The starting design is a 71-residue minibinder that sits against very short patch repair endonuclease with two helices, while pairing a strand with the edge of the target's sheet.

Target sequence: MDIFTTAQRSKIMSKIRAKDTKSEVLLAKALWKRGHRYRKHSKSIFGTPDLSFKKYKIAIFVDSEFFHGKHWDIIEKRPKNNAEFWQKKIERNMQRDNEVNVFLIQSGWTVLRFWSNDIKKNLFTTVRTIEKHIEEIHNRIYFK

Starting design: MSEEEFEELEERYERLYKLIFKLYKPVKRHRGRAKFVVSGGRQVSSEEYLRMLREELRYLKRKIRALRRRR

Here is the predicted structure of the unmutated complex.
Amino acid sequence: MDIFTTAQRSKIMSKIRAKDTKSEVLLAKALWKRGHRYRKHSKSIFGTPDLSFKKYKIAIFVDSEFFHGKHWDIIEKRPKNNAEFWQKKIERNMQRDNEVNVFLIQSGWTVLRFWSNDIKKNLFTTVRTIEKHIEEIHNRIYFK
Amino acid sequence: MSEEEFEELEERYERLYKLIFKLYKPVKRHRGRAKFVVSGGRQVSSEEYLRMLREELRYLKRKIRALRRRR
């Protein structure tokens, strides 16, 4: 039941990717300016976190509200034209998120997930949350 | 509701049950040093994350049970 053309679908995806890239770039620049040295999109870490700190085992994901099921209880109940394609994609992403979270937690990682729009609205709060985790882990490593 | 939909729900239940089982030991072992998963820009403990997964499991069980009653 997908009534979008291939071109319409491509345009929708492009707009979503552009918004998410902007949030990721904002966060990455803010962290870099404050002296934090992360890896981007490291394929050596399960789930390929958008940003990571190997020294502290911190994995950071910037989640699109649309693709990662924010308000899923509302989305699932509302019939939409072309809903089958998007619903299956969202369901796959949510299942994948749980698998990644569990694997990384089992491996001793701290997993931080932020909604893309929350980064844009609350950049400083996002940065401070990440810094608090860095500080806590740093203190545990160097002052035990 | 199709047989495929019922089988998909059962598969989702089984996969989620296995994930919860895998997470239980690490959460229990890391007392005081629990890793946090921040969802929606709010911090949650690993214990709270485990509770959220259990709620999802109960939801799937209710859906599966409802489908069986319609037979």

On the binder's first helix, L19, K22, L23 and P26 lie along the target helix spanning N98 to Q106. Binder Y49, on the second helix, hydrogen-bonds to target N98 and N101, and the backbones of binder F36 and V38 pair with target V111 and R113. All structures and binding effects here come from computation rather than experiment. Each design builds on the running best, initially the starting design.

Problem: What do K35->Q, Q43->Y and Y49->S do to the binder?

Solution: They are predicted to be damaging and are dropped. Serine is too short to reproduce Y49's hydrogen bonds and its packing against target N101 and I105. That is a plausible cause, but the design has no reliable pose, and both strand substitutions may contribute.

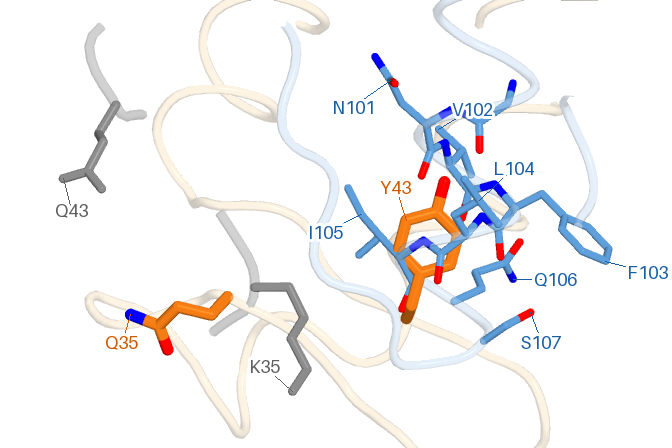
Q43->Y and K35->Q, overlaid on the earlier pose near target V100 to S107, with old side chains gray, new ones orange and target residues blue. Here and below, any dashes link polar atoms that lie close in one sampled model; some don't hold up in repeat predictions, and the text doesn't count them.

Problem: How does the binder fare with R12->E, R15->L and F36->Y?

Solution: This design is predicted to be damaging and is set aside. It cannot be placed with confidence, so the effect on strand pairing is unknown. Binder R12 lies near target E91, and R15 near target E99, so losing these positive charges may suit the acidic surface poorly.

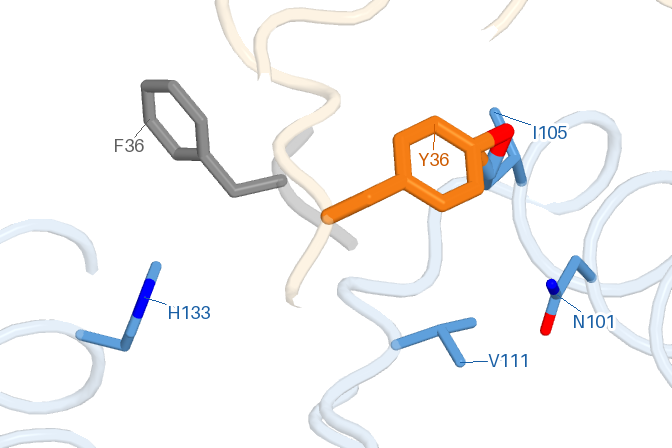
F36->Y beside target N101, I105, V111 and H133.

Problem: What does K35->T do alone?

Solution: It is predicted to be advantageous and joins the running best. On the first strand, lysine rests against target G108, whereas threonine grazes target V111, L112 and H133. Threonine's preference for strands may matter more than these faint contacts.

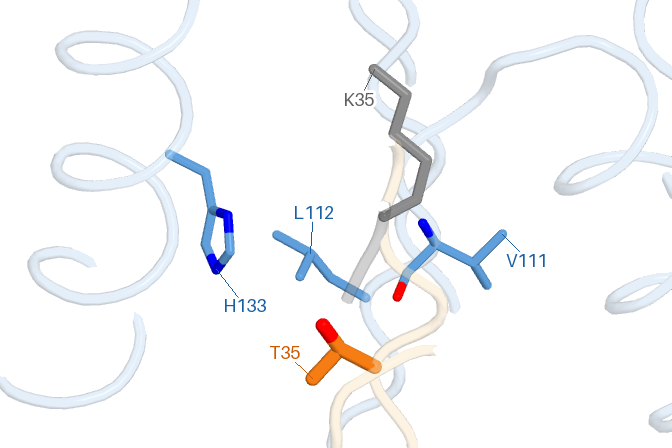
K35->T near target V111, L112 and H133, with the old binder overlaid on the new pose.

Problem: What follows from E8->W and T35->W?

Solution: The pair is predicted to be advantageous, and both are kept. On the first helix, position 8 trades a salt bridge with target K88 for a hydrogen bond to target E91 and packing against E91 and R92. Binder W35 meets target H133 and pairs its backbone with V111. Either large ring could supply the gain.

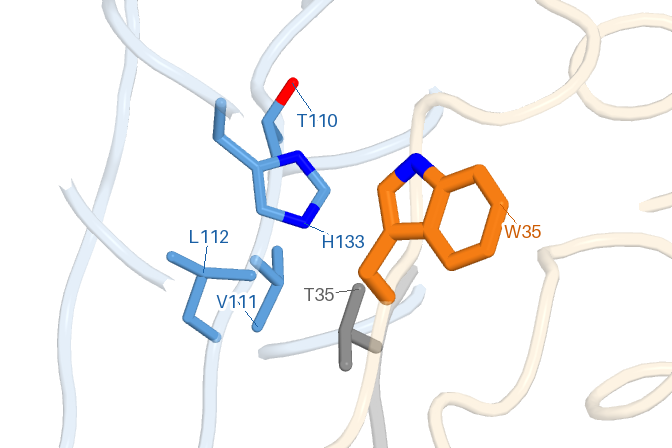
T35->W beside target T110, V111, L112 and H133.

Problem: What about W8->E with Q43->E?

Solution: Together they are predicted to be damaging, so the running best stands. Binder E8 and E43 form salt bridges with target K88 and K132 respectively, but these apparently fail to repay the loss of tryptophan's hydrogen bond and broad packing.

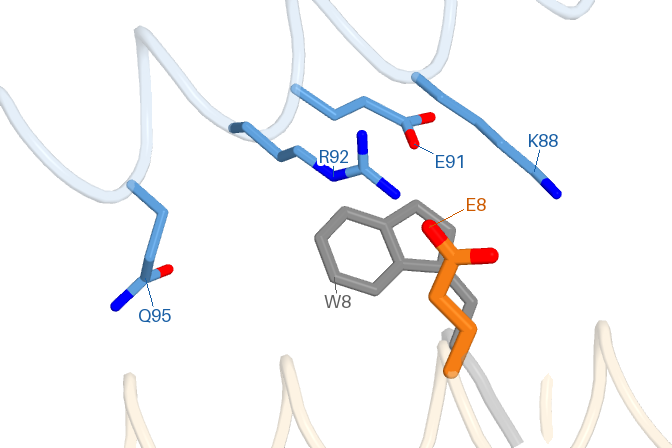
W8->E beside target K88, E91, R92 and Q95.

Problem: How does the loop after the first strand take S39->P?

Solution: The substitution is predicted to be severely damaging and is rejected. Serine brushes target W115, while proline makes no lasting contact. So small a loss hardly explains the result, though proline's rigid backbone may be awkward in this setting.

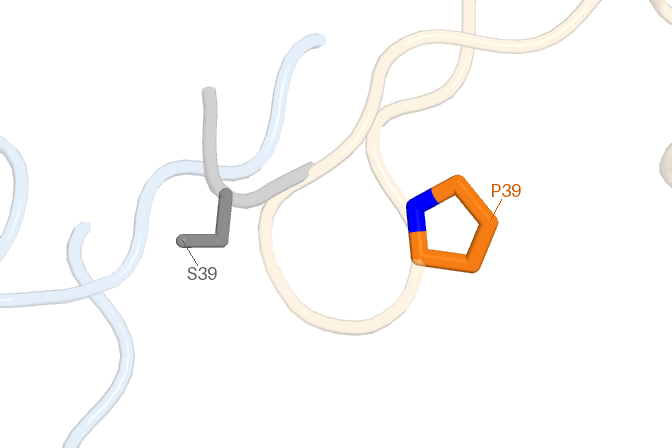
S39->P, with the old binder overlaid on the new pose and no target residue near enough to draw.

Problem: What comes of W8->D, R12->M and S46->F?

Solution: They are predicted to be strongly damaging, and none is kept. Binder D8 forms salt bridges with target K88 and R92, but target E91 loses both its hydrogen bond from W8 and its salt bridge from R12, a likely cost. Binder M12 only packs there, and F46, on the second helix, finds no stable partner.

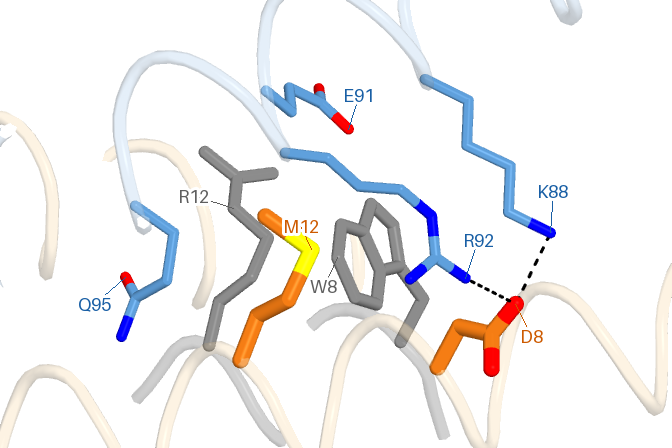
W8->D and R12->M beside target K88, E91, R92 and Q95.

Problem: What is the effect of P26->V and F36->I?

Solution: This design is predicted to be advantageous and becomes the running best. Binder V26 still meets target Q106, and I36 still meets target N101 and V111, while binder L53 gains contact with target N98. Removing a helix proline or adding a strand-favoring isoleucine could each help the binder settle.

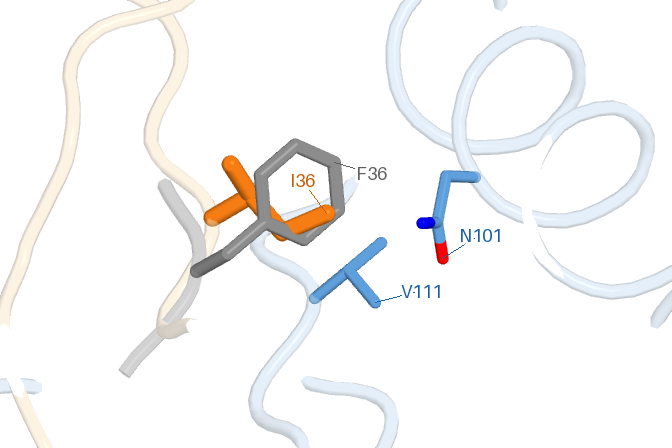
F36->I beside target N101 and V111, with the old binder overlaid on the new pose.

Problem: How do L23->M, S39->P and Y59->D combine?

Solution: They are predicted to be tolerated, with no clear gain, and are not adopted. Binder M23 reaches target I105, and P39 packs against target R113 and W115 but lacks serine's hydrogen bond to W115. Binder W35 loses its backbone pairing, and position 59 a faint contact. Gains and losses may cancel.

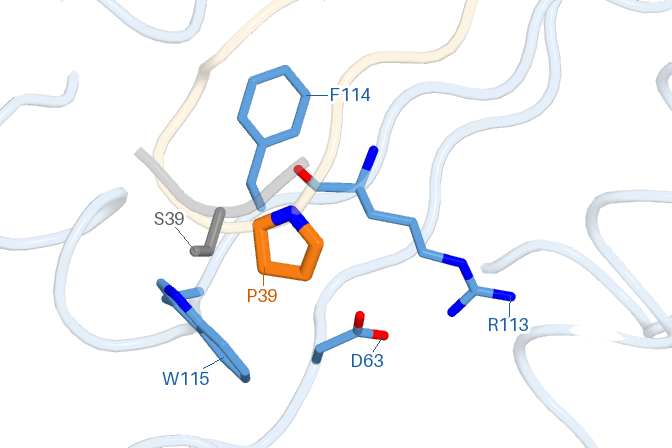
S39->P beside target D63, R113, F114 and W115.

Problem: What happens with L19->V, Q43->N and S46->K?

Solution: The set is predicted to be severely damaging and is discarded. No dependable pose emerges. In the running best, L19 nestles against target N98, E99 and V102 while the other two positions only skim the target, so valine's shorter reach is a reasonable suspect.

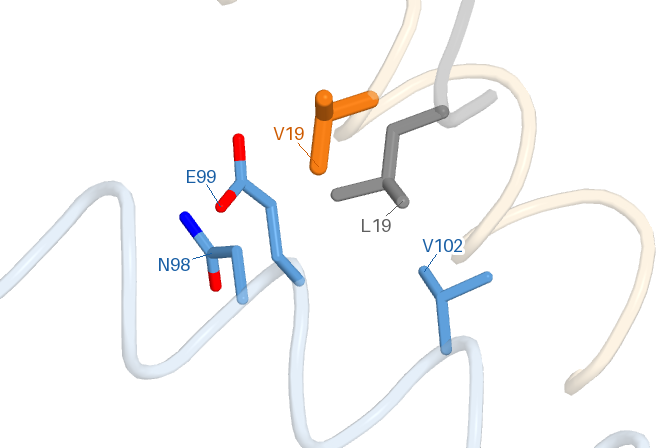
L19->V beside target N98, E99 and V102.

Problem: Where do W8->Y and Y49->T lead?

Solution: They are predicted to be strongly damaging, leaving the running best unchanged. Binder Y8 preserves tryptophan's contacts, but T49 loses hold of target N98, N101 and I105. This points to position 49, although it is not changed alone.

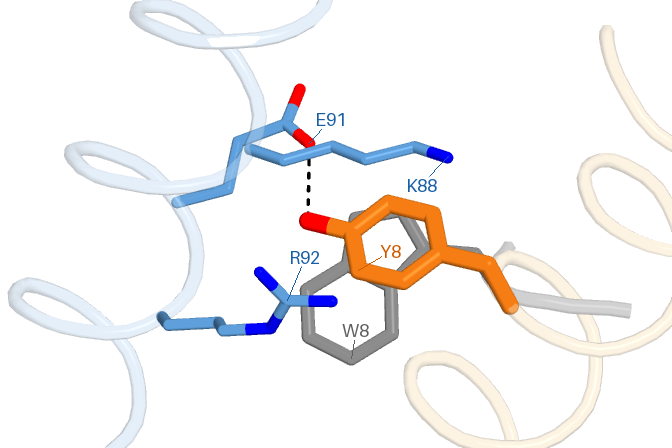
W8->Y beside target K88, E91 and R92.

Problem: What does L23->M do by itself?

Solution: It is predicted to be tolerated, changing little, and leucine stays. The longer methionine touches target I105 as well as V102, but binder W35 loses its pairing with target V111. Contacts seem to be redistributed without net benefit.

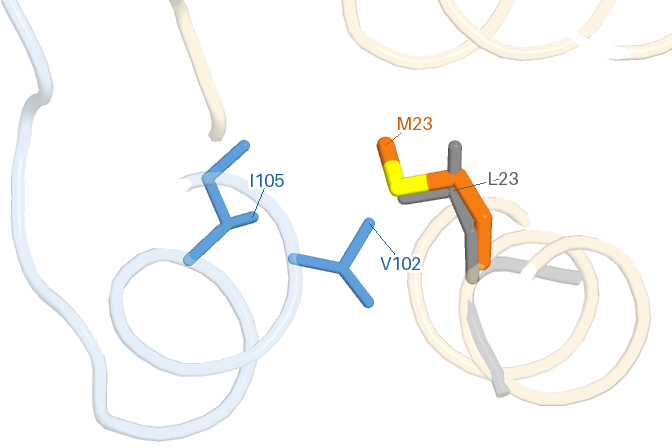
L23->M beside target V102 and I105.

Problem: What results from K22->S, L23->V and V37->I?

Solution: This combination is predicted to be severely damaging and is dropped. Its pose is uncertain. Shorter side chains at 22 and 23 may pull away from target V102, and both favor helices less. Isoleucine may also crowd position 37, whose backbone pairs with target V111 and R113 in the running best.

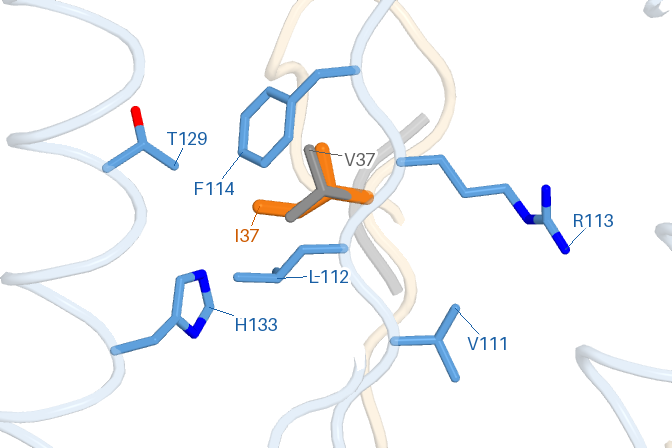
V37->I beside target V111 to F114, T129 and H133.

Problem: How does the binder respond to R12->Q and L53->Y?

Solution: The pair is predicted to be strongly damaging, and neither is retained. Neutral glutamine cannot keep the salt bridge to target E91, and tyrosine may be too bulky where leucine meets target N98. Without a trustworthy pose, both explanations remain inferences.

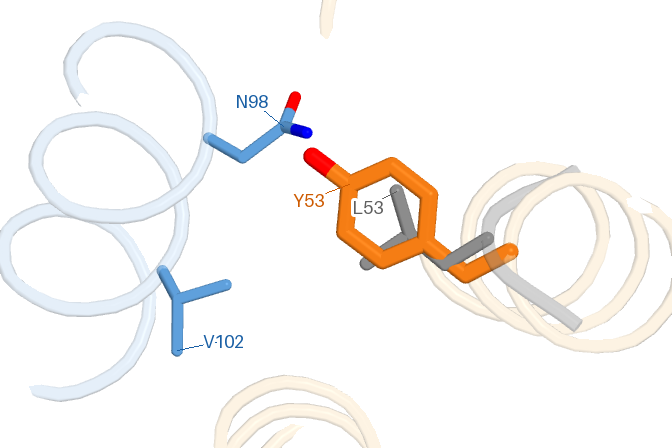
L53->Y beside target N98 and V102.

Problem: What do W35->T, V38->L and Q43->E do on the strands?

Solution: They are predicted to be advantageous and are carried forward. Binder E43 forms a salt bridge with target K132, while T35 and L38 make only light contact. Nearby, binder S39 gains a hydrogen bond to target D63 and backbone pairing with R113. The benefit may come from the charge pair, the reseated loop or both.

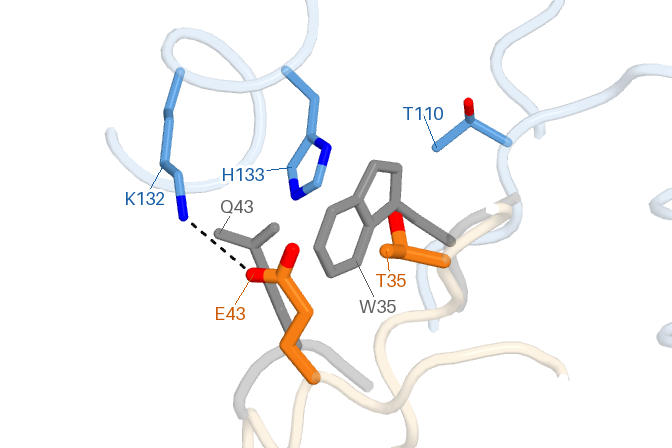
W35->T and Q43->E beside target T110, K132 and H133.

Problem: What about R12->M together with S46->F?

Solution: This design is predicted to be severely damaging and is rejected. It has no convincing placement. Binder S46 has no lasting contact to lose, whereas methionine removes the charge that pairs with target E91, making that the likelier cause.

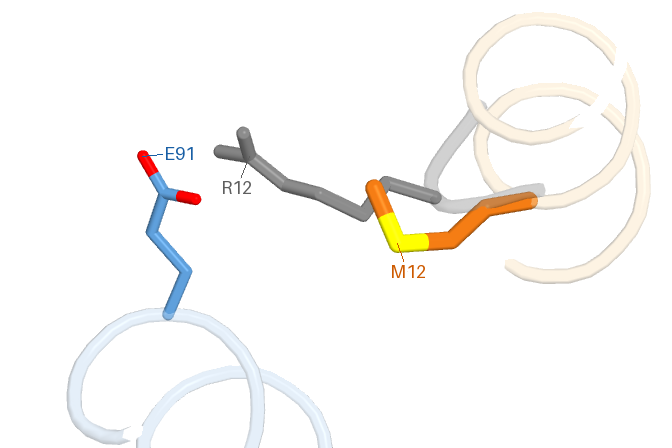
R12->M near target E91, overlaid on the earlier pose.

Problem: And S39->P together with S46->F?

Solution: These are predicted to be advantageous, and both enter the running best. Proline gives up serine's hydrogen bonds but still lies against target R113, F114 and W115. Binder F46 now reaches target I105, as does binder V26. Added hydrophobic packing may outweigh the lost bonds, though the earlier results suggest that both substitutions depend on their surroundings.

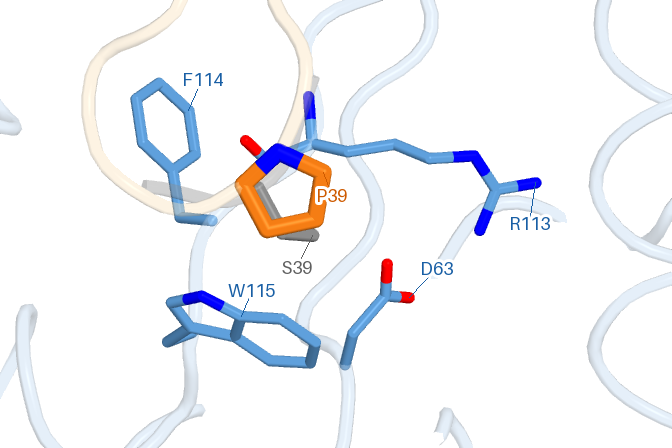
S39->P beside target D63, R113, F114 and W115.

Problem: What is the effect of E4->A, L19->F and T35->L?

Solution: They are predicted to be strongly damaging and are not kept. Alanine removes a negative charge near target E84, and binder T35 has little contact to lose, so phenylalanine may be overfilling the site at target N98, E99 and V102. No reliable pose confirms this.

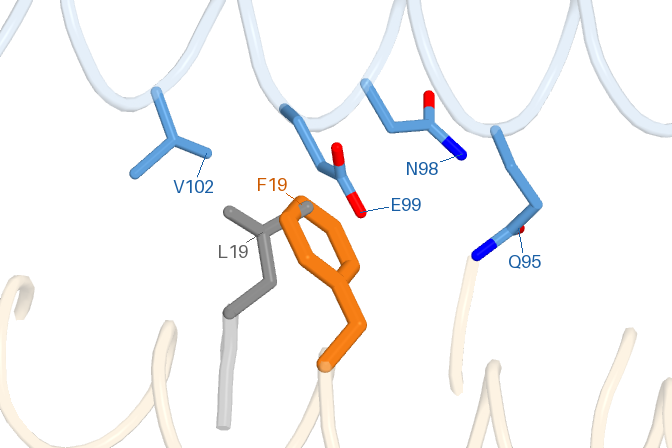
L19->F beside target Q95, N98, E99 and V102.

The overall best design carries E8->W, P26->V, K35->T, F36->I, V38->L, S39->P, Q43->E and S46->F, which together are predicted to be strongly advantageous over the start.

Final design: MSEEEFEWLEERYERLYKLIFKLYKVVKRHRGRATIVLPGGREVSFEEYLRMLREELRYLKRKIRALRRRR

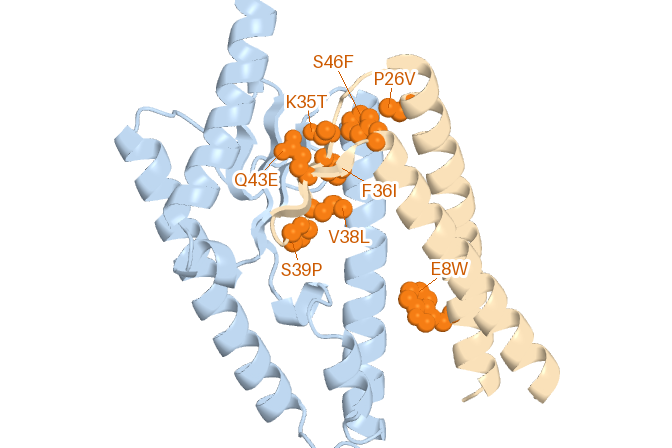
The whole final complex, with the target pale blue, the binder pale orange and side chains that differ from the start as orange spheres.

Along the target helix, the predictions favor tryptophan at binder position 8 against target E91 and R92, arginines at 12 and 15 facing target E91 and E99, leucine at 19 against target V102, and tyrosine at 49 hydrogen-bonding to target N98 and N101. Hydrophobic binder residues at 23, 26, 36 and 46 cover target V102 and I105. At the sheet, the predictions favor backbone pairing from binder V37 and a glutamate at 43 facing target K132.

They disfavor removing the positive charge at binder position 12, shrinking 49, resizing 19 or trading the ring at 8 for an acid, although each lesson rests on combined substitutions. Proline at 39 calls for caution, since its predicted effect varies with the rest of the design.